Engineer: The target is an NADH:ubiquinone oxidoreductase 30kDa subunit domain-containing protein from Thermofilaceae.

Target sequence: MNGEKPSWLIEMFSKLSELGIKLEEAKNVLKMEVSPESLREAAKILIQYGYDHLASISGVDWPTKGTIEVIYFAESYEPEKRGILIELKTATSRENPKLPSLIDLWPNALLLERETWEMFGVVFEGNPDLRRLLLPPDWSGPPPLRKDYKVVEEGIYVEYE

Starting minibinder: SEEVQEELRELLMRIFEKEREFIELLKQADDDEELDKMIGNYHRLMREVMHKRVEGRYDEALEVARDAEEAAEEIIRRALEILERIRQ

Modelled complex:
Amino acid sequence: MNGEKPSWLIEMFSKLSELGIKLEEAKNVLKMEVSPESLREAAKILIQYGYDHLASISGVDWPTKGTIEVIYFAESYEPEKRGILIELKTATSRENPKLPSLIDLWPNALLLERETWEMFGVVFEGNPDLRRLLLPPDWSGPPPLRKDYKVVEEGIYVEYE
Amino acid sequence: SEEVQEELRELLMRIFEKEREFIELLKQADDDEELDKMIGNYHRLMREVMHKRVEGRYDEALEVARDAEEAAEEIIRRALEILERIRQ
């Protein structure tokens, strides 16, 4: 039974709850949802508590909701946090999809944000590689993972045949 | 098993260091279409690793992570080749 939580988790969640974040535990994952406006502050808190590496960034297109979800998977290599992953989810409008860049907080976000932009069209304001990609004259179609992809229930993995 | 999880953790730490390395190299490298494809493949593998980890499928995650480490190494090699051309 997970009735007693470690002190670092209680402290971290206390700070996250000030941003309106509710914690949901699912196996080895701490799931959190945050507004785009609070995304940077949530990331700072996670880093303060040792979650200083992004394992991945994923996107999920929700045409019926009019949103694109962006999911940050953060991890810590501190021994007491072994195997406990953070899933930090936010959402932006499909019509003008935009989020603040997190490259100053998680340096490996540089390339992950670029890929998310290429696949879903989410602009990460402050990422210099997006500016270069937005300038190439040969990009004229919709983002390749909208409408053209099978919606994946898990939101991270797309099956190909 | 806990041994598989620890092996996976150690491998992911190595991958993280390689990723930090190639990010620094890529800040200096010219755009390269092949390198972009290699980065995309690496990110696909890391997403698969994450997916397996979320589901507790650690043996499967470990196998995919070995492929991800190789992909990261290929990115480093390609980035270094590009940088060598720039310095000549």

Analyst: All structures and outcomes here are computed predictions, with no experiments behind them.

Engineer: What does changing Glu19 to Leu in the binder's first helix do?

Analyst: It is predicted to be damaging. Glu19 hydrogen-bonds to target Asn108, which a leucine side chain cannot do. That may explain the result, though the variant cannot be placed reliably. The starting sequence remains the working design.

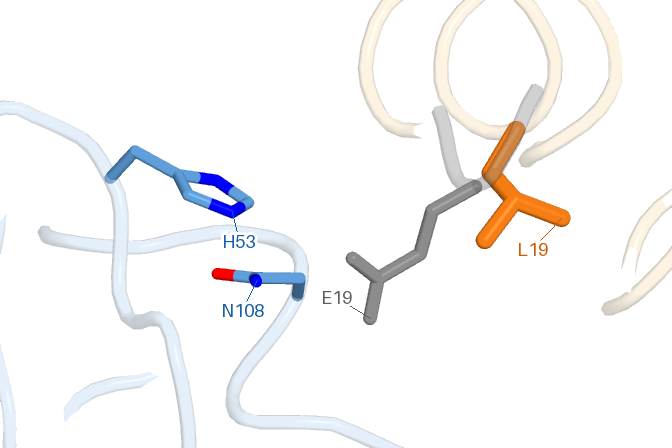
Glu19 to Leu, overlaid on the earlier pose, with the old side chain gray, the new one orange, and target His53 and Asn108 blue. In every panel, a dashed line is a polar contact in that particular model; the text counts only contacts that most of the models share.

Engineer: How about Glu6 to Gln, Ile39 to Leu and Arg47 to His?

Analyst: This step is also predicted to be damaging and is dropped. Glu6 and Arg47 form salt bridges with target Arg82 and Glu115 respectively, while Ile39 rests against target Leu111. Losing both charges is a plausible cause, but the new pose is uncertain.

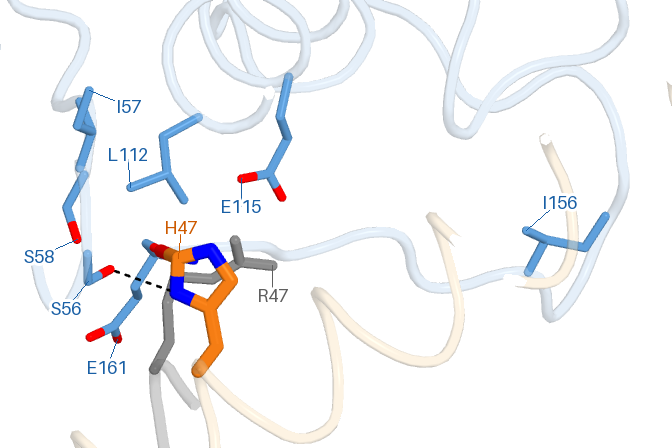
Arg47 to His near target Ile57, Ser58 and Glu115.

Engineer: And Arg9 to Phe?

Analyst: That is predicted to be strongly advantageous, and it enters the working design. Arg9 lies against target Tyr77 and Arg82 and hydrogen-bonds to the Tyr77 backbone. Phenylalanine loses the bond but keeps both neighbours. Probably the ring packs well while removing a positive charge beside the target's arginine.

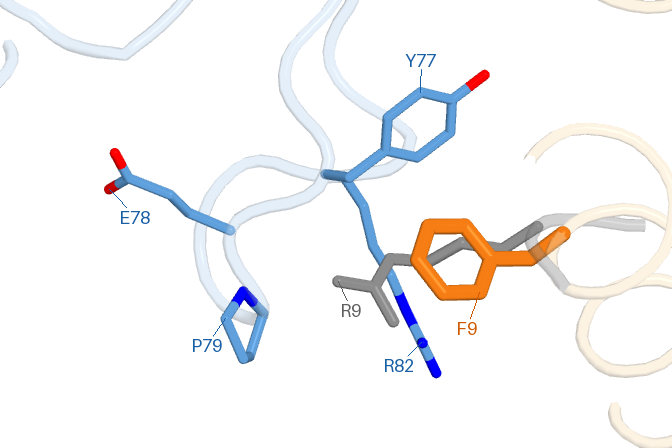
Arg9 to Phe beside target Tyr77 and Arg82.

Engineer: What about Leu12 to His, Phe16 to Ile and Glu19 to Arg?

Analyst: Together they are predicted to be severely damaging, so none stays. The original residues line the first helix, meeting target Tyr77, His53 and Asn108 respectively. With no dependable pose for the variant, the harm cannot be traced to one contact.

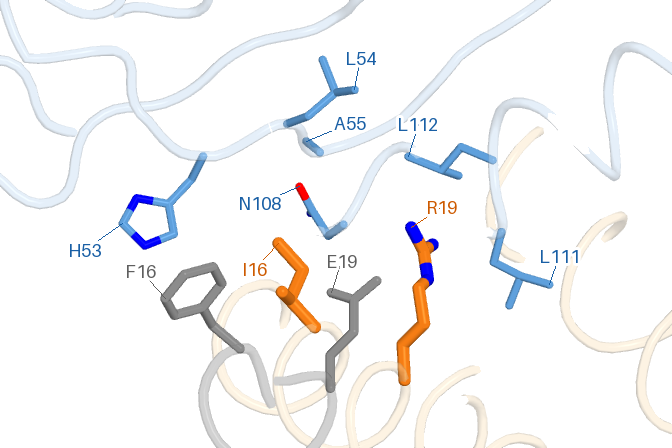
Glu19 to Arg and Phe16 to Ile near target His53 and Asn108.

Engineer: In the second helix, what do Arg53 to Gly and Glu55 to Asp do?

Analyst: The pair is predicted to be severely damaging and is discarded. Binder Arg53 pairs with target Glu75 and leans on target Leu85, whereas Glu55 only grazes target Lys27. Glycine removes the arginine's side chain and may loosen the helix, though no trustworthy pose supports that reading.

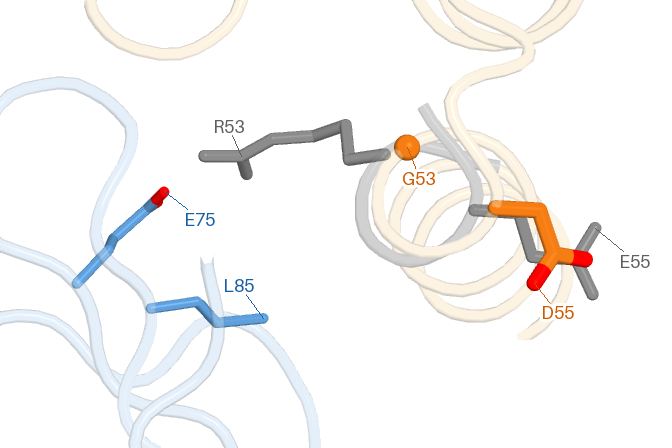
Arg53 to Gly and Glu55 to Asp with target Glu75 and Leu85.

Engineer: How do Phe16 to Asp and Asp36 to Tyr fare?

Analyst: They are predicted to be advantageous, and both carry forward. Asp16 keeps the contact with target His53, adds a hydrogen bond to it and reaches target Tyr77. Tyr36 replaces salt bridges to target Arg114 and Arg131 with hydrogen bonds, and packs against Arg114 as well as the existing neighbour, target Leu133. Either mutation could supply the gain.

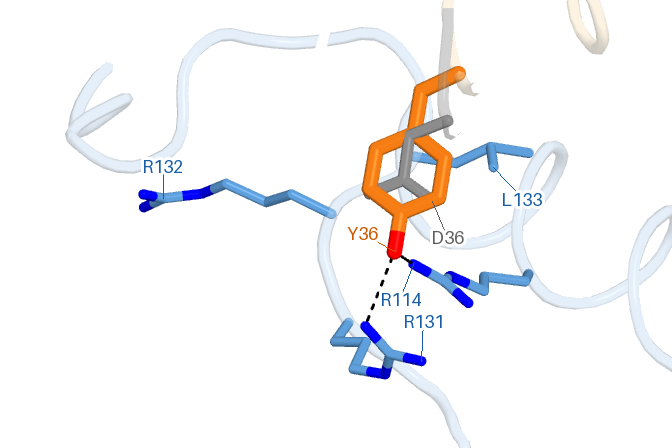
Asp36 to Tyr among target Arg114, Arg131 and Leu133.

Engineer: What follows from Asp16 to Phe, Ile23 to His and Ile39 to Val?

Analyst: This combination is predicted to be advantageous and becomes the working design. Phe16 gives up the hydrogen bond but nestles among target His53, Ala55, Glu75 and Tyr77. His23 keeps target Asn108 and loses Leu111, while Val39 leaves target Leu133 and just brushes Leu111.

The binder also shifts. Gln5 gains a hydrogen bond to target Asn28, Glu10 a salt bridge to target Arg82, and Arg47 contact with target Ile57. Phe22 and Leu26 leave target Leu111, and Tyr36 stops packing against target Arg114. The benefit may come from this overall reseating.

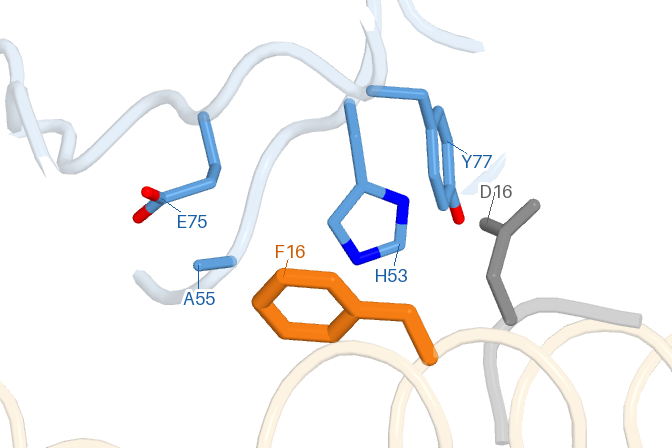
Asp16 to Phe with target His53, Ala55, Glu75 and Tyr77.

Engineer: And Phe16 to Ile, His43 to Lys and His51 to Arg?

Analyst: These are predicted to be severely damaging and are left out. The binder adopts a different pose, with Ile16 against target Asn108 and Leu110. His43 packs against target Leu111 and Leu112 and hydrogen-bonds to Glu115, whereas Lys43 sits by target Asp52 and Tyr77. His51 hydrogen-bonds to target Ser58, but Arg51 finds no stable partner. The original rings may jointly set the binder's orientation.

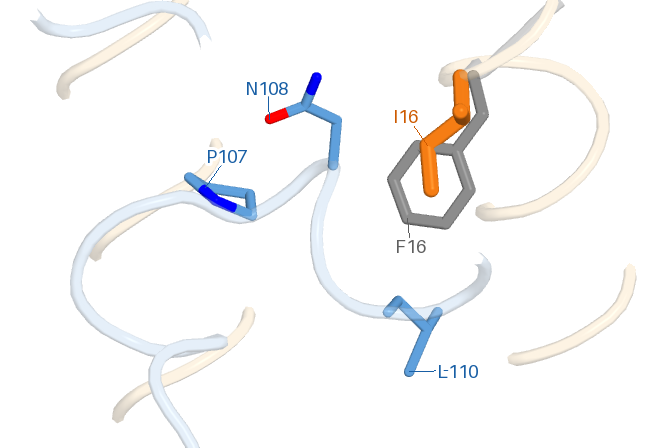
Phe16 to Ile near target Asn108 and Leu110, with the old binder overlaid on the new pose.

Engineer: What about His23 to Asn, Asp31 to Pro and Arg53 to Ile?

Analyst: The step is predicted to be damaging, so the working design stands. Two salt bridges disappear, from Asp31 in the binder's loop to target Arg131 and from Arg53 to target Glu75. Ile53 only skims target Val29 and Leu85, and Asn23 scarcely reaches target Asn108. New contacts elsewhere, including Glu19 against target His53, apparently do not compensate.

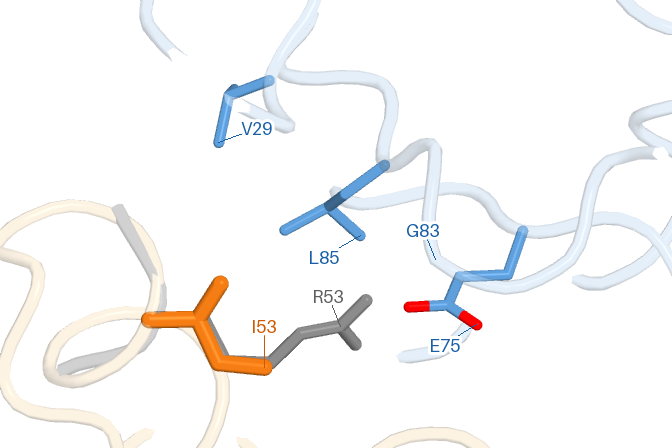
Arg53 to Ile near target Val29, Glu75 and Leu85.

Engineer: How do His51 to Tyr and Val54 to Leu compare?

Analyst: They are predicted to be severely damaging, and neither is kept. Tyr51 meets target Tyr157, giving up histidine's hydrogen bond to target Ser58 and contact with Phe73. Leu54 touches target Val29 and Phe73 just as valine does, while Arg47 loses target Ile57. The larger side chains may fit poorly against these strands.

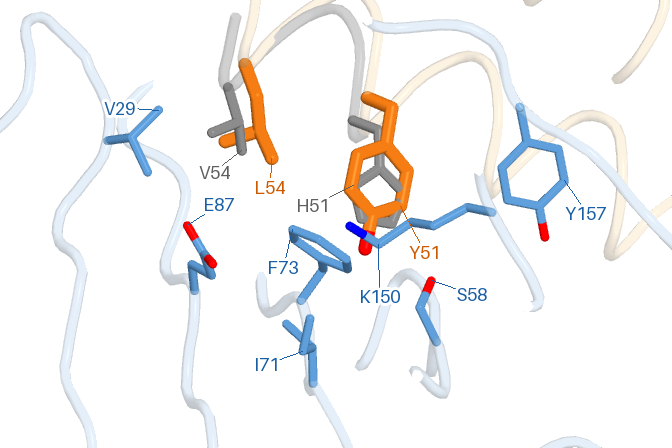
Val54 to Leu and His51 to Tyr with target Val29, Ser58, Phe73 and Tyr157.

Engineer: What happens with Phe9 to Arg and Asp31 to Tyr?

Analyst: That pair is predicted to be severely damaging and is set aside. Arg9 puts a positive charge close to target Arg82, which loses its salt bridge with binder Glu10. Tyr31 forfeits the bridge to target Arg131. Repulsion fits the earlier result at position 9, although both mutations may contribute.

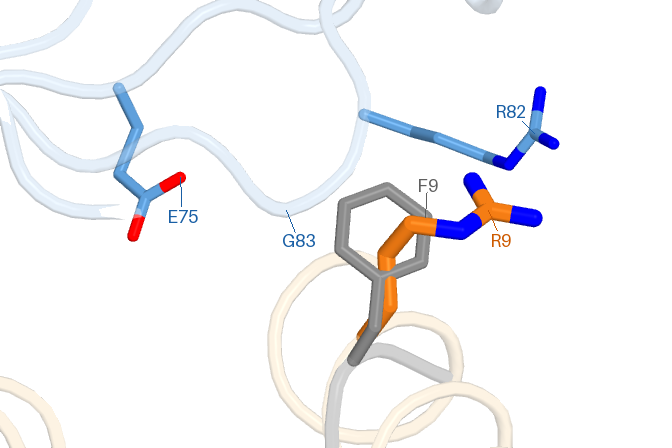
Phe9 to Arg beside target Arg82 and Gly83.

Engineer: And Tyr36 to Gln with Arg47 to Lys?

Analyst: This is predicted to be damaging, leaving the working design unchanged. Gln36 still touches target Leu133. Lys47 keeps target Ser58 and the bridge to Glu115, but loses Ile57. Arginine's broader end may fit better, though such similar contacts explain little.

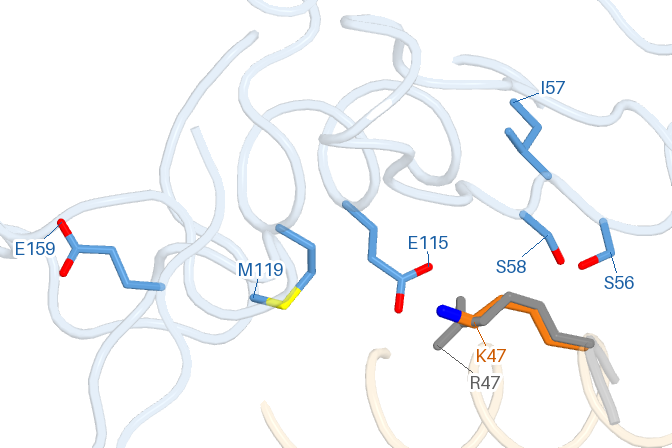
Arg47 to Lys near target Ile57, Ser58 and Glu115.

Engineer: What do His43 to Tyr and Arg47 to Tyr give?

Analyst: A variant predicted to be severely damaging, which is not adopted. Tyr43 keeps histidine's neighbours but loses the hydrogen bond to target Glu115. Tyr47 loses the salt bridge to that same glutamate and retains only target Ser58. Packing seemingly cannot replace the carboxylate's polar partners.

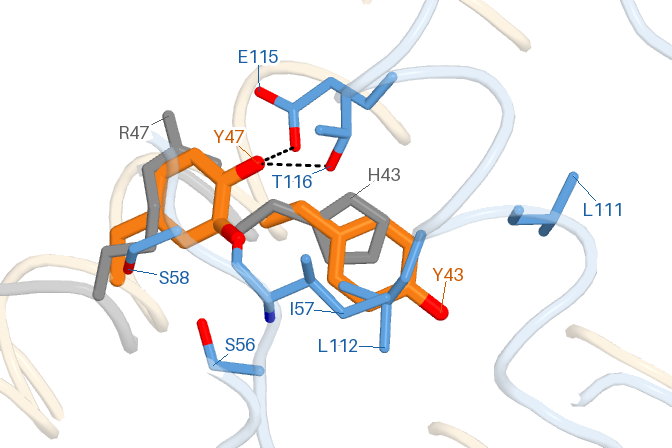
Arg47 to Tyr and His43 to Tyr around target Ser58, Leu112 and Glu115.

Engineer: How about Gln5 to Asn, Glu10 to Gln and Tyr36 to Asp?

Analyst: The trio is predicted to be severely damaging and goes no further. The shorter Asn5 loses the hydrogen bond to target Asn28, and neutral Gln10 cannot form the salt bridge to target Arg82. Asp36 still contacts target Leu133. The first helix's losses offer a likely explanation, but no mutation is isolated.

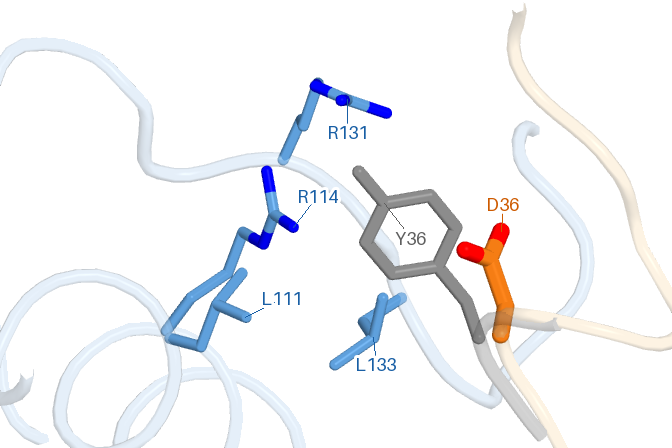
Tyr36 to Asp near target Arg114, Arg131 and Leu133.

Engineer: And Glu10 to Leu, Phe16 to Asn and Tyr36 to Ser?

Analyst: These too are predicted to be severely damaging and are dropped. Leu10 loses the bridge to target Arg82. Asn16 hydrogen-bonds to target His53 but no longer covers Ala55 or Glu75, while Ser36 stays against target Leu133. Binder Gln5 and His51 also lose their hydrogen bonds. Since Asp16 makes similar contacts in a favourable step, polarity at position 16 need not be the cause.

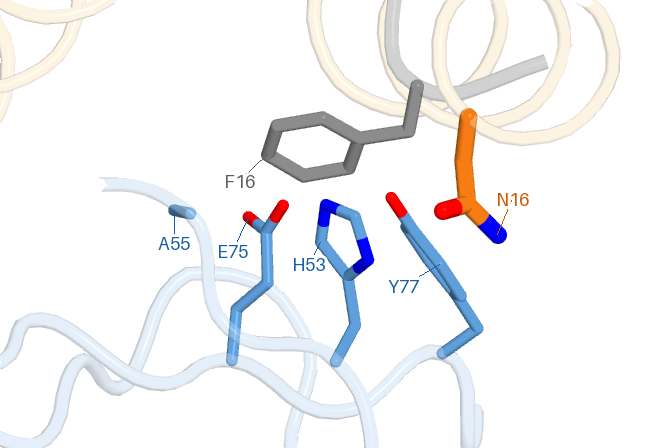
Phe16 to Asn with target His53, Ala55, Glu75 and Tyr77.

Engineer: Which design comes out best overall?

Analyst: The working design from the seventh step, whose interface is confidently modelled and predicted to be far better than the start's. It carries Arg9 to Phe, Ile23 to His, Asp36 to Tyr and Ile39 to Val.

Final sequence: SEEVQEELFELLMRIFEKEREFHELLKQADDDEELYKMVGNYHRLMREVMHKRVEGRYDEALEVARDAEEAAEEIIRRALEILERIRQ

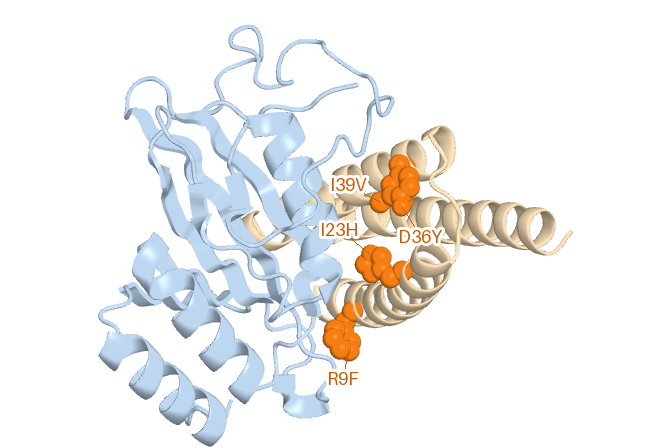
The final complex, with the target pale blue, the binder pale orange and side chains that differ from the start as orange spheres.

Engineer: What does this target want from a binder?

Analyst: Most clearly, the predictions favor phenylalanine over arginine at binder position 9, beside target Arg82, and hydrogen-bonding glutamate over leucine at 19, facing target Asn108.

The other preferences rest on combined mutations. They point to acidic residues at 10 and 31 for target Arg82 and Arg131, and arginines at 47 and 53 for target Glu115 and Glu75. Binder Gln5, His43 and His51 supply hydrogen bonds to target Asn28, Glu115 and Ser58. Packing comes from binder Phe16, Tyr36 and Val54, along with Met13 and Met50, which are never varied.

The predictions argue against positive charge beside target Arg82, removing salt bridges, leaving target Glu115 without polar partners, and enlarging binder positions 51 and 54 together.